Client: Which surface of the target, an AtuA-like ferredoxin-fold domain-containing protein, does this antibody Fv cover?

The target is: MSPVEPTLVSPSERSPGQPLDDSVTVPLHRLAHARAGDKGDRLNLALFAYDPDHYALLLEQVTEERVLALFAHRGASRVRRYPMPGLAGMNLVIDDVLQGGVNGALNLDGHGKTLSFLLLDMTIEVK

The starting binder is: VH: QVQLVQSGAEVKKPGASVKVSCKGSGYSFKEWTIHWVRQAPGQRLEWIGEIFPQDGETKYNQKFKGRVTLTVDISASTAYMELSSLRSEDTAVYYCARMSYKPNSRFYAIWGQGTLVTVSS VL: DVVMTQSPLSLPVTPGEPASISCRSSQSVDDFDGDSLLNWYLQKPGQSPQLLIYGASNRASGVPDRFSGSGSGTDFTLKISRVEAEDVGVYYCMQALEEPYTFGQGTKVEIK

Predicted structure:
Amino acid sequence: MSPVEPTLVSPSERSPGQPLDDSVTVPLHRLAHARAGDKGDRLNLALFAYDPDHYALLLEQVTEERVLALFAHRGASRVRRYPMPGLAGMNLVIDDVLQGGVNGALNLDGHGKTLSFLLLDMTIEVK
Amino acid sequence: QVQLVQSGAEVKKPGASVKVSCKGSGYSFKEWTIHWVRQAPGQRLEWIGEIFPQDGETKYNQKFKGRVTLTVDISASTAYMELSSLRSEDTAVYYCARMSYKPNSRFYAIWGQGTLVTVSS
Amino acid sequence: DVVMTQSPLSLPVTPGEPASISCRSSQSVDDFDGDSLLNWYLQKPGQSPQLLIYGASNRASGVPDRFSGSGSGTDFTLKISRVEAEDVGVYYCMQALEEPYTFGQGTKVEIK
Repeated sequence: MSPVEPTLVSPSERSPGQPLDDSVTVPLHRLAHARAGDKGDRLNLALFAYDPDHYALLLEQVTEERVLALFAHRGASRVRRYPMPGLAGMNLVIDDVLQGGVNGALNLDGHGKTLSFLLLDMTIEVK
Repeated sequence: QVQLVQSGAEVKKPGASVKVSCKGSGYSFKEWTIHWVRQAPGQRLEWIGEIFPQDGETKYNQKFKGRVTLTVDISASTAYMELSSLRSEDTAVYYCARMSYKPNSRFYAIWGQGTLVTVSS
Repeated sequence: DVVMTQSPLSLPVTPGEPASISCRSSQSVDDFDGDSLLNWYLQKPGQSPQLLIYGASNRASGVPDRFSGSGSGTDFTLKISRVEAEDVGVYYCMQALEEPYTFGQGTKVEIK
């Protein structure tokens, strides 16, 4: 298994004598992909790490609290996270976000964006 | 550390507008809803509205709809509340707060220091 | 709007003695899963409100264990087992079930 790729850090931007900061913030879509589904007013987002070595990082940072914060203004009342470690993934069940009966093929907000883009724009700190 | 820092006190005449700023630091500003709450002298806290910075979506208490506008500047990590057509009863301390979540609850754990707005002739 | 009613509105206490504050809502503030979306804040003189209790009974980080919350539905209680001088201020309950979020009138706790 390869070590974590330093592609998220640019070493040439560091000067001698300065404190090193090798942490990088990236959007979640750089580290994972998501698949959307729904049942009634519930949105399911399944999230899968591209690199299994990042799975622990995603578990640490893609928390129910943070996901609820992203969807609460759309009516979300609860987020439940179900890890799927054998697939380096998780299922995020988001209640009440699809009020008004939007079918599973049209996971759009009032501005035409897919609801998975709200999740995938979450910032992740890679160290 | 996570904090919200508001602009300074304002004195306004009736009919004017006021714009209060709220700068967030120590967290991913765009991912957390900012709420505005005011407290007139001797009165209870009163919810004004909320804005989600990532998409700019707002919700307002109907009491203030038409007079209040919430906006954000993501690049400056700053939220704004503008209240127009000011009246003397709008004299209050205006707070911004970040909504926080646990599995079974939502609450304001982080508050700005408050901005006194005084409306007098 | 959900009306939040606190009692008493003024609560002078002797240091070291217990204190109890009641909060009643005009309708249930429990969500579908039975969780109470009821919070308690303390506003010390000259300060912003600070969170004490969330979800009716959970202490916020850094809040001493002399503070406890209880209740469900429409009736809630905040208790301070032994009041200290630093506990002076105005206590507010707040419902976070539905917008507009609403607060009680406040209970002013002061040392007598």

Consultant: Mainly a helix running through target E65 to H73, plus nearby strand residues R78 and T123. All structures and binding outcomes here are computer predictions, not measurements. Residues marked heavy or light are the binder's, and numbering is sequential along each chain.

Client: The first candidate has heavy E to R at position 50 and F to Y at position 52. What happens?

Consultant: In CDR-H2, heavy E50 grazes target H73, and heavy F52 rests against target L70 and H73. Predicted affinity falls sharply. No reliable binding arrangement emerges, so either the reversed charge or the added hydroxyl could be responsible.

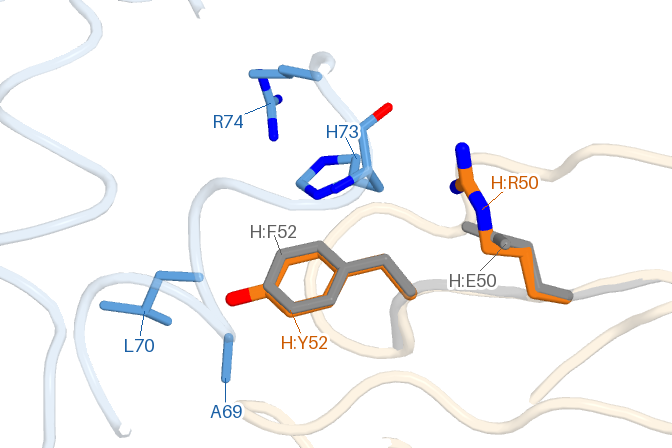
Heavy E to R at position 50 and F to Y at position 52 are overlaid on the earlier pose near target L70 and H73, with old side chains gray, new ones orange and target residues blue. Only one of the repeated predictions is pictured each time, with dashes for its possible hydrogen bonds; a bond that most other predictions lack is treated as absent in the text.

Client: And heavy Y to D at position 101, with light D to Y at position 35?

Consultant: Heavy Y101, in CDR-H3, covers target L68, A69 and A72; light D35 has no stable contact. Predicted affinity is far lower, and the binder's placement is uncertain. A carboxylate probably suits that nonpolar patch poorly, though the light mutation may contribute.

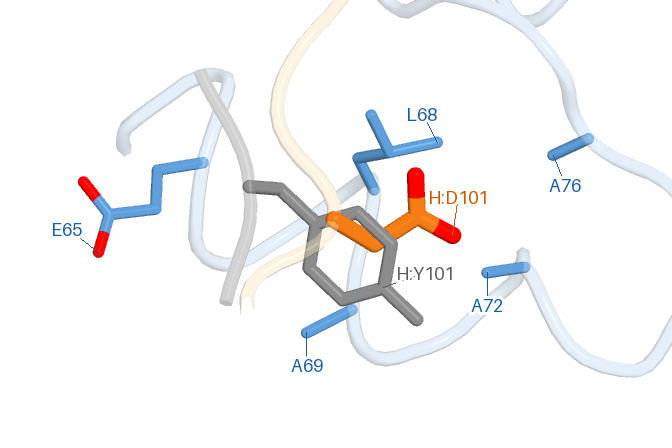
Heavy Y to D at position 101, on the earlier pose, near target L68, A69 and A72.

Client: What about heavy E to Y at position 31 and F to Q at position 52?

Consultant: Heavy E31, in CDR-H1, forms a salt bridge with target R66, lies against L70 and M122, and hydrogen-bonds to both backbone and side chain of T123. Heavy F52 covers target L70 and H73. The pair is predicted to be strongly deleterious. There is no dependable structure, but losing a charge pair and an aromatic surface together is plausibly costly.

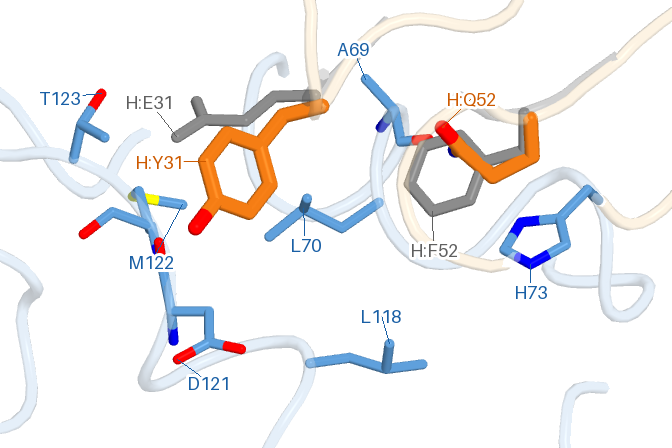
Heavy E to Y at position 31 and F to Q at position 52, on the earlier pose, near target L70, H73 and T123.

Client: Heavy F to I at position 52, with light D to G at position 33?

Consultant: These replace the ring on target L70 and H73, and a CDR-L1 salt bridge to target R78. Predicted affinity drops steeply, leaving no trustworthy pose. Branched isoleucine may not reproduce the ring's flat contact, and glycine cannot pair with a charge.

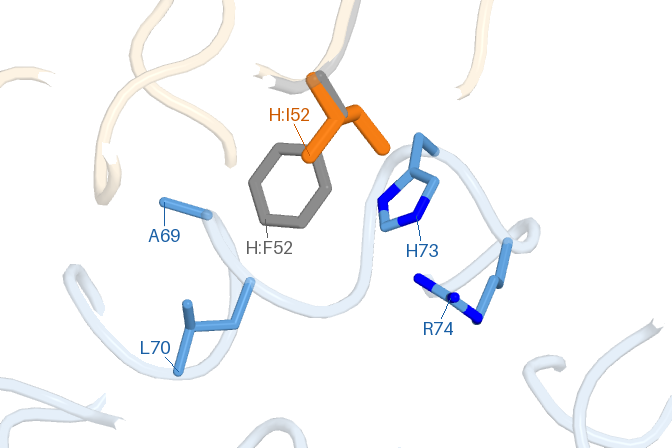
Heavy F to I at position 52, on the earlier pose, near target L70 and H73.

Client: How about heavy E to F at position 31 and D to R at position 55?

Consultant: Heavy E31 holds target R66 and T123, while heavy D55 hydrogen-bonds to target H73 and pairs with R74. Predicted affinity is much lower, with the docking unresolved. Phenylalanine cannot make glutamate's polar bonds, and arginine may repel target R74.

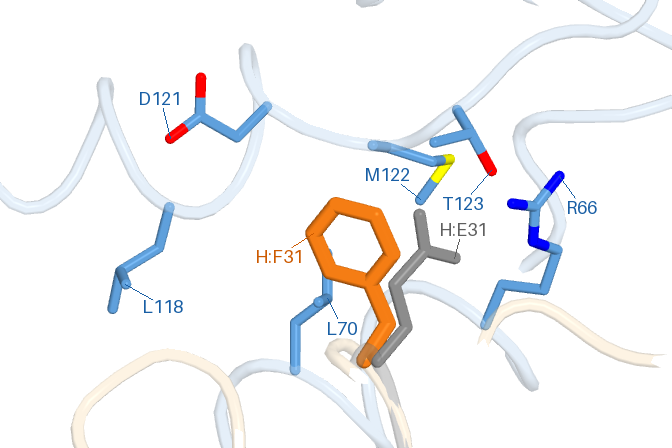
Heavy E to F at position 31, on the earlier pose, near target R66, M122 and T123.

Client: And heavy D to N at position 55 alone?

Consultant: The aspartate contacts target H73 and R74. Predicted affinity rises, making this the best design so far. Asparagine keeps the hydrogen bond to target H73 but gives up the salt bridge. The binder shifts, and heavy K30 gains a salt bridge with target D121, which may more than repay the loss.

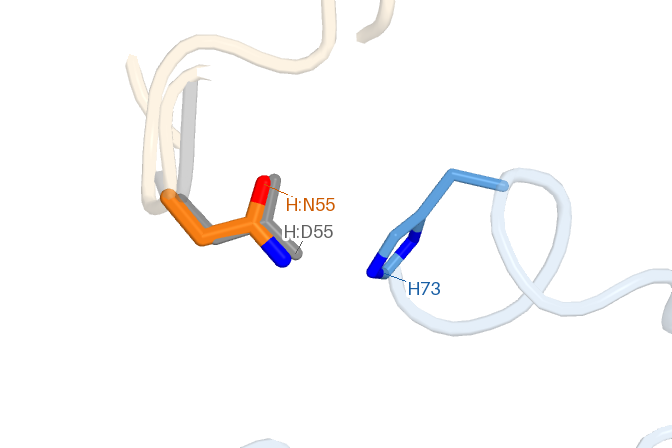
Heavy D to N at position 55 beside target H73, with the old binder laid onto the new pose.

Client: Building on that, heavy K to R at position 30 and N to D at position 104?

Consultant: Heavy K30 pairs with target D121, and heavy N104 brushes target S77 and R78. Predicted affinity falls, so neither mutation is kept. Arginine preserves the salt bridge, aspartate finds no lasting partner, and the pose moves. These contacts do not clearly explain the decline.

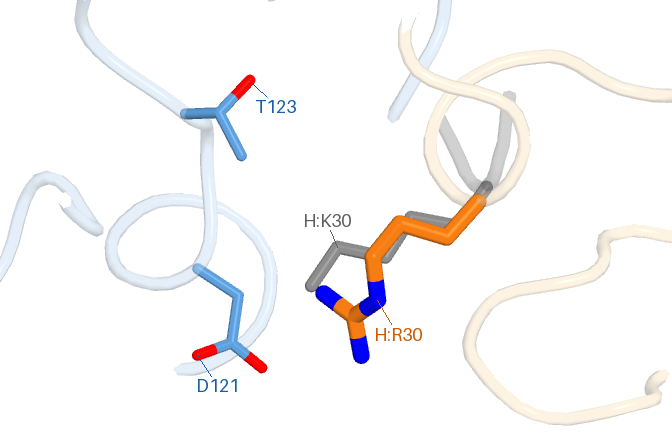
Heavy K to R at position 30, near target D121 and T123.

Client: What does heavy E to R at position 31 do by itself?

Consultant: The glutamate still engages target R66, L70, M122 and T123. The mutation is predicted to be severely deleterious, and no credible complex forms. This isolates position 31: a positive side chain probably repels target R66 and disrupts the hydrogen bonds to T123.

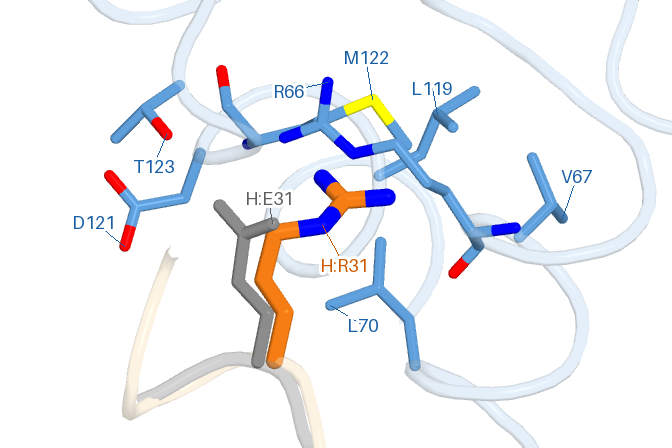
Heavy E to R at position 31, on the earlier pose, near target R66, L70 and T123.

Client: Heavy N to S at position 104, with light F to S at position 32?

Consultant: Heavy N104 only skims target S77 and R78, and light F32 has no consistent contact. Predicted affinity is higher, and both mutations join the best design so far. Neither serine contacts the target steadily in this candidate, so the gain is unexplained.

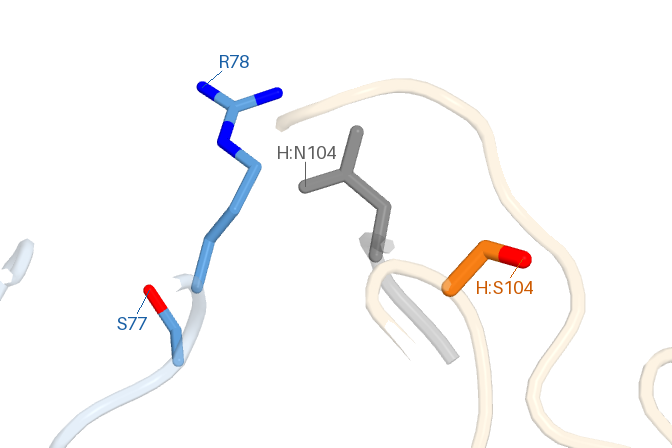
Heavy N to S at position 104, near target S77 and R78.

Client: Next, heavy K to Y at position 102 and A to Y at position 109?

Consultant: Heavy K102, paired with target E65 at the start, now just grazes target L68; heavy A109 has no regular contact. Predicted affinity falls a long way. The pose is unreliable, but two added rings may crowd CDR-H3.

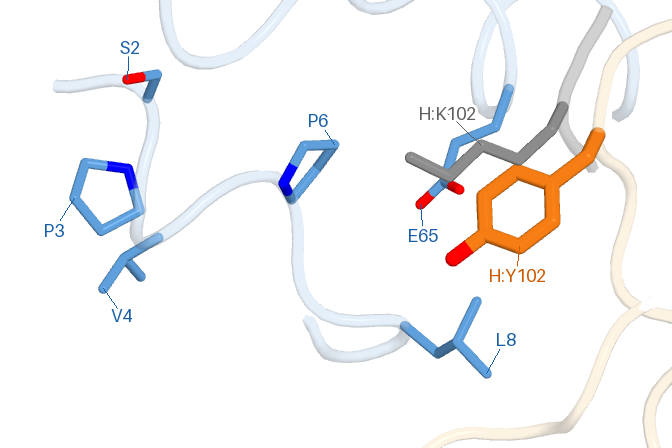
Heavy K to Y at position 102, near target P6, L8 and E65.

Client: And heavy Y to L at position 101 with A to L at position 109?

Consultant: The tyrosine lies across target L68, A69 and A72, while the alanine has no stable target partner. Predicted affinity is far lower, without a settled pose. Leucine is nonpolar but may cover the patch less well than a ring, or bulk at heavy position 109 may distort the loop.

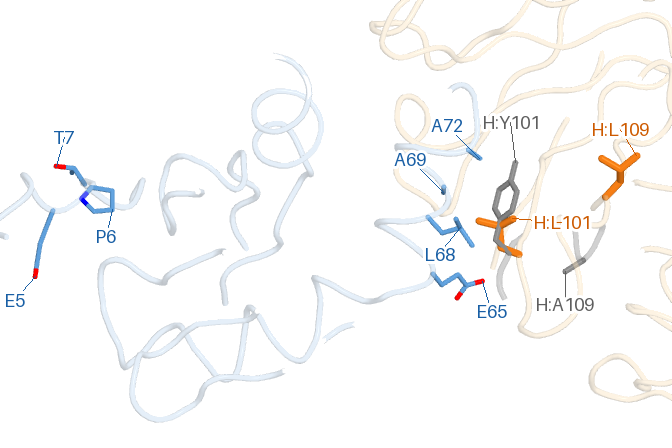
Heavy Y to L at position 101 and A to L at position 109, with target L68, A69 and A72.

Client: What of heavy S to W at position 100 and light S to Y at position 61?

Consultant: Neither serine, in CDR-H3 and CDR-L2 respectively, touches the target consistently. The candidate is predicted to be strongly deleterious. Its placement is doubtful and lost contacts offer no explanation, though large rings could disturb the loops.

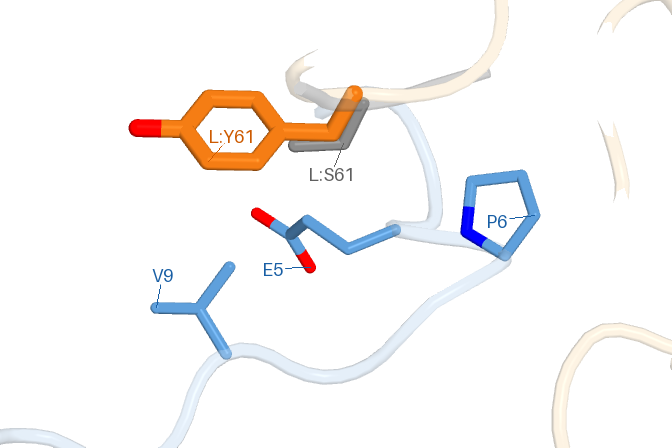
Light S to Y at position 61, on the earlier pose, near target E5, P6 and V9.

Client: Heavy S to A at position 28 and P to G at position 103?

Consultant: Heavy S28 hydrogen-bonds to target T123; heavy P103 has no persistent contact. Predicted affinity rises greatly, and this becomes the best design so far. The alanine merely brushes target T123, and the glycine skims target L68, S77 and R78. Elsewhere, heavy W32 gains packing against target R66, heavy R106 hydrogen-bonds to the backbone of target A76, and light D33 comes near the like-charged target D95. Glycine's flexibility may let CDR-H3 settle better, but the two mutations' effects cannot be separated.

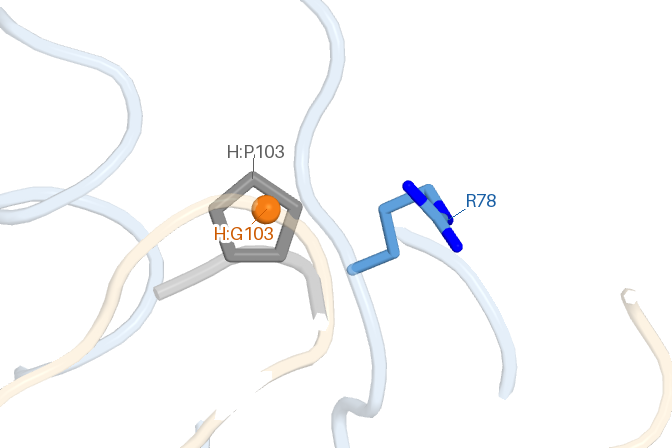
Heavy P to G at position 103, near target R78.

Client: From there, heavy Q to D at position 54 and G to A at position 103?

Consultant: Heavy Q54 lightly touches target L70, L118 and D121, as heavy G103 does target L68, S77 and R78. Predicted affinity plunges, and no convincing pose remains. Aspartate may repel target D121, or the added methyl may restrict the loop.

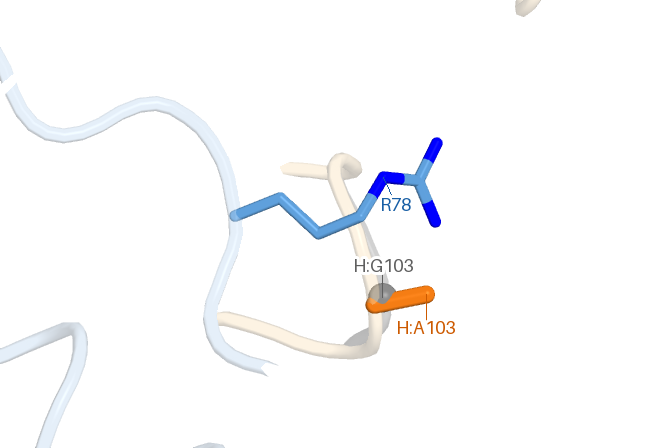
Heavy G to A at position 103, on the earlier pose, near target R78.

Client: How about heavy Q to V at position 54 and R to T at position 106?

Consultant: The glutamine grazes target L70, L118 and D121, and the arginine bonds to the backbone of target A76. Predicted affinity is much lower. Valine only brushes target L118, threonine makes no stable contact, and the binder shifts, with heavy E57 losing its packing against target H73. The shorter side chains probably lack the necessary reach.

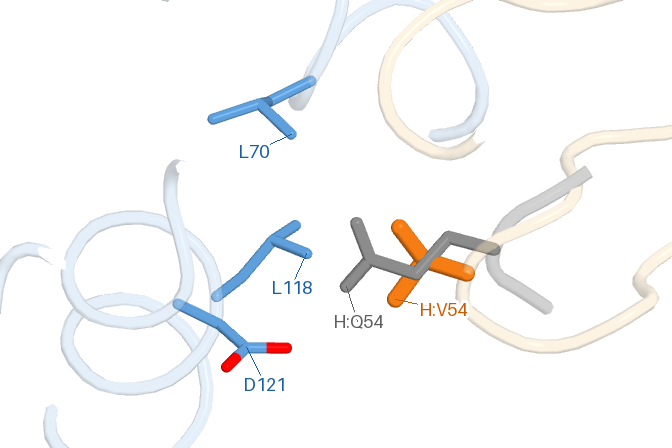
Heavy Q to V at position 54, near target L70, L118 and D121.

Client: And heavy Y to V at position 101 with G to Y at position 103?

Consultant: Heavy Y101 covers target L68, A69 and A72; heavy G103 skims target L68, S77 and R78. Predicted affinity falls sharply. Valine meets target E65, L68 and A69 but misses A72, and the new tyrosine hardly touches target L68 and S77. Heavy E57 gains a salt bridge with target R74, but heavy W32 loses its packing on target R66, and heavy S104 loses a hydrogen bond it had acquired to target R78. Poorer helix coverage or a reshaped loop could be the cause.

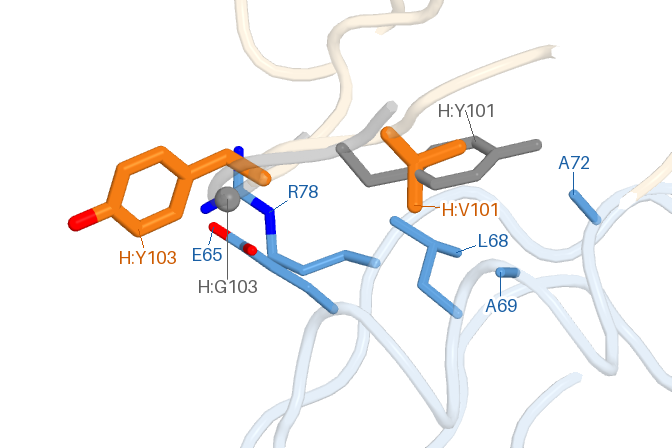
Heavy Y to V at position 101 and G to Y at position 103, near target L68, A72 and R78.

Client: Which design is best overall?

Consultant: The one carrying heavy S to A at position 28, D to N at position 55, P to G at position 103 and N to S at position 104, plus light F to S at position 32. Its predicted affinity is far higher than the start's, and its interface is confidently modelled.

Its sequence is: VH: QVQLVQSGAEVKKPGASVKVSCKGSGYAFKEWTIHWVRQAPGQRLEWIGEIFPQNGETKYNQKFKGRVTLTVDISASTAYMELSSLRSEDTAVYYCARMSYKGSSRFYAIWGQGTLVTVSS VL: DVVMTQSPLSLPVTPGEPASISCRSSQSVDDSDGDSLLNWYLQKPGQSPQLLIYGASNRASGVPDRFSGSGSGTDFTLKISRVEAEDVGVYYCMQALEEPYTFGQGTKVEIK

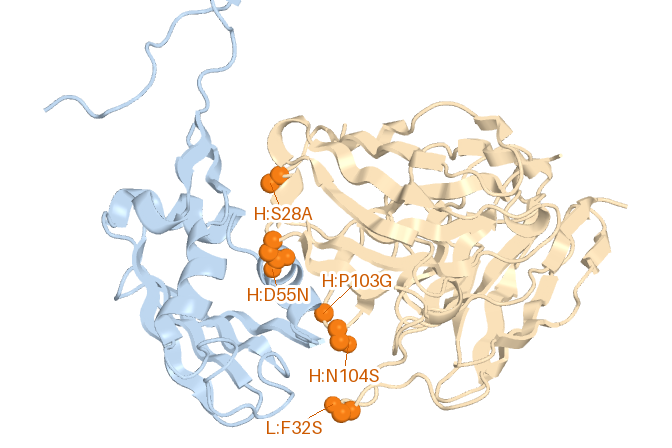
The final complex, with the target pale blue, the binder pale orange and side chains that differ from the start as orange spheres.

Client: So what does this target want from a binder?

Consultant: The predictions favor aromatic side chains along the target helix: heavy W32 on R66 and A69, heavy F52 on L70 and H73, and heavy Y101 on L68, A69 and A72.

Around them, they favor matched polar partners. Heavy E31 engages target R66 and T123, heavy K30 pairs with target D121, and heavy R106 reaches the backbone of target A76. Target H73 meets heavy E57 and heavy N55, where a neutral amide is preferred to an acid. Target R78 takes salt bridges from light D33 and D35 and a hydrogen bond from heavy S104.

They disfavor a positive charge at heavy position 31. On the weaker evidence of paired mutations, they also favor keeping glycine at heavy 103 and the existing rings at heavy 52 and 101, while avoiding added bulk at heavy 100 and 109.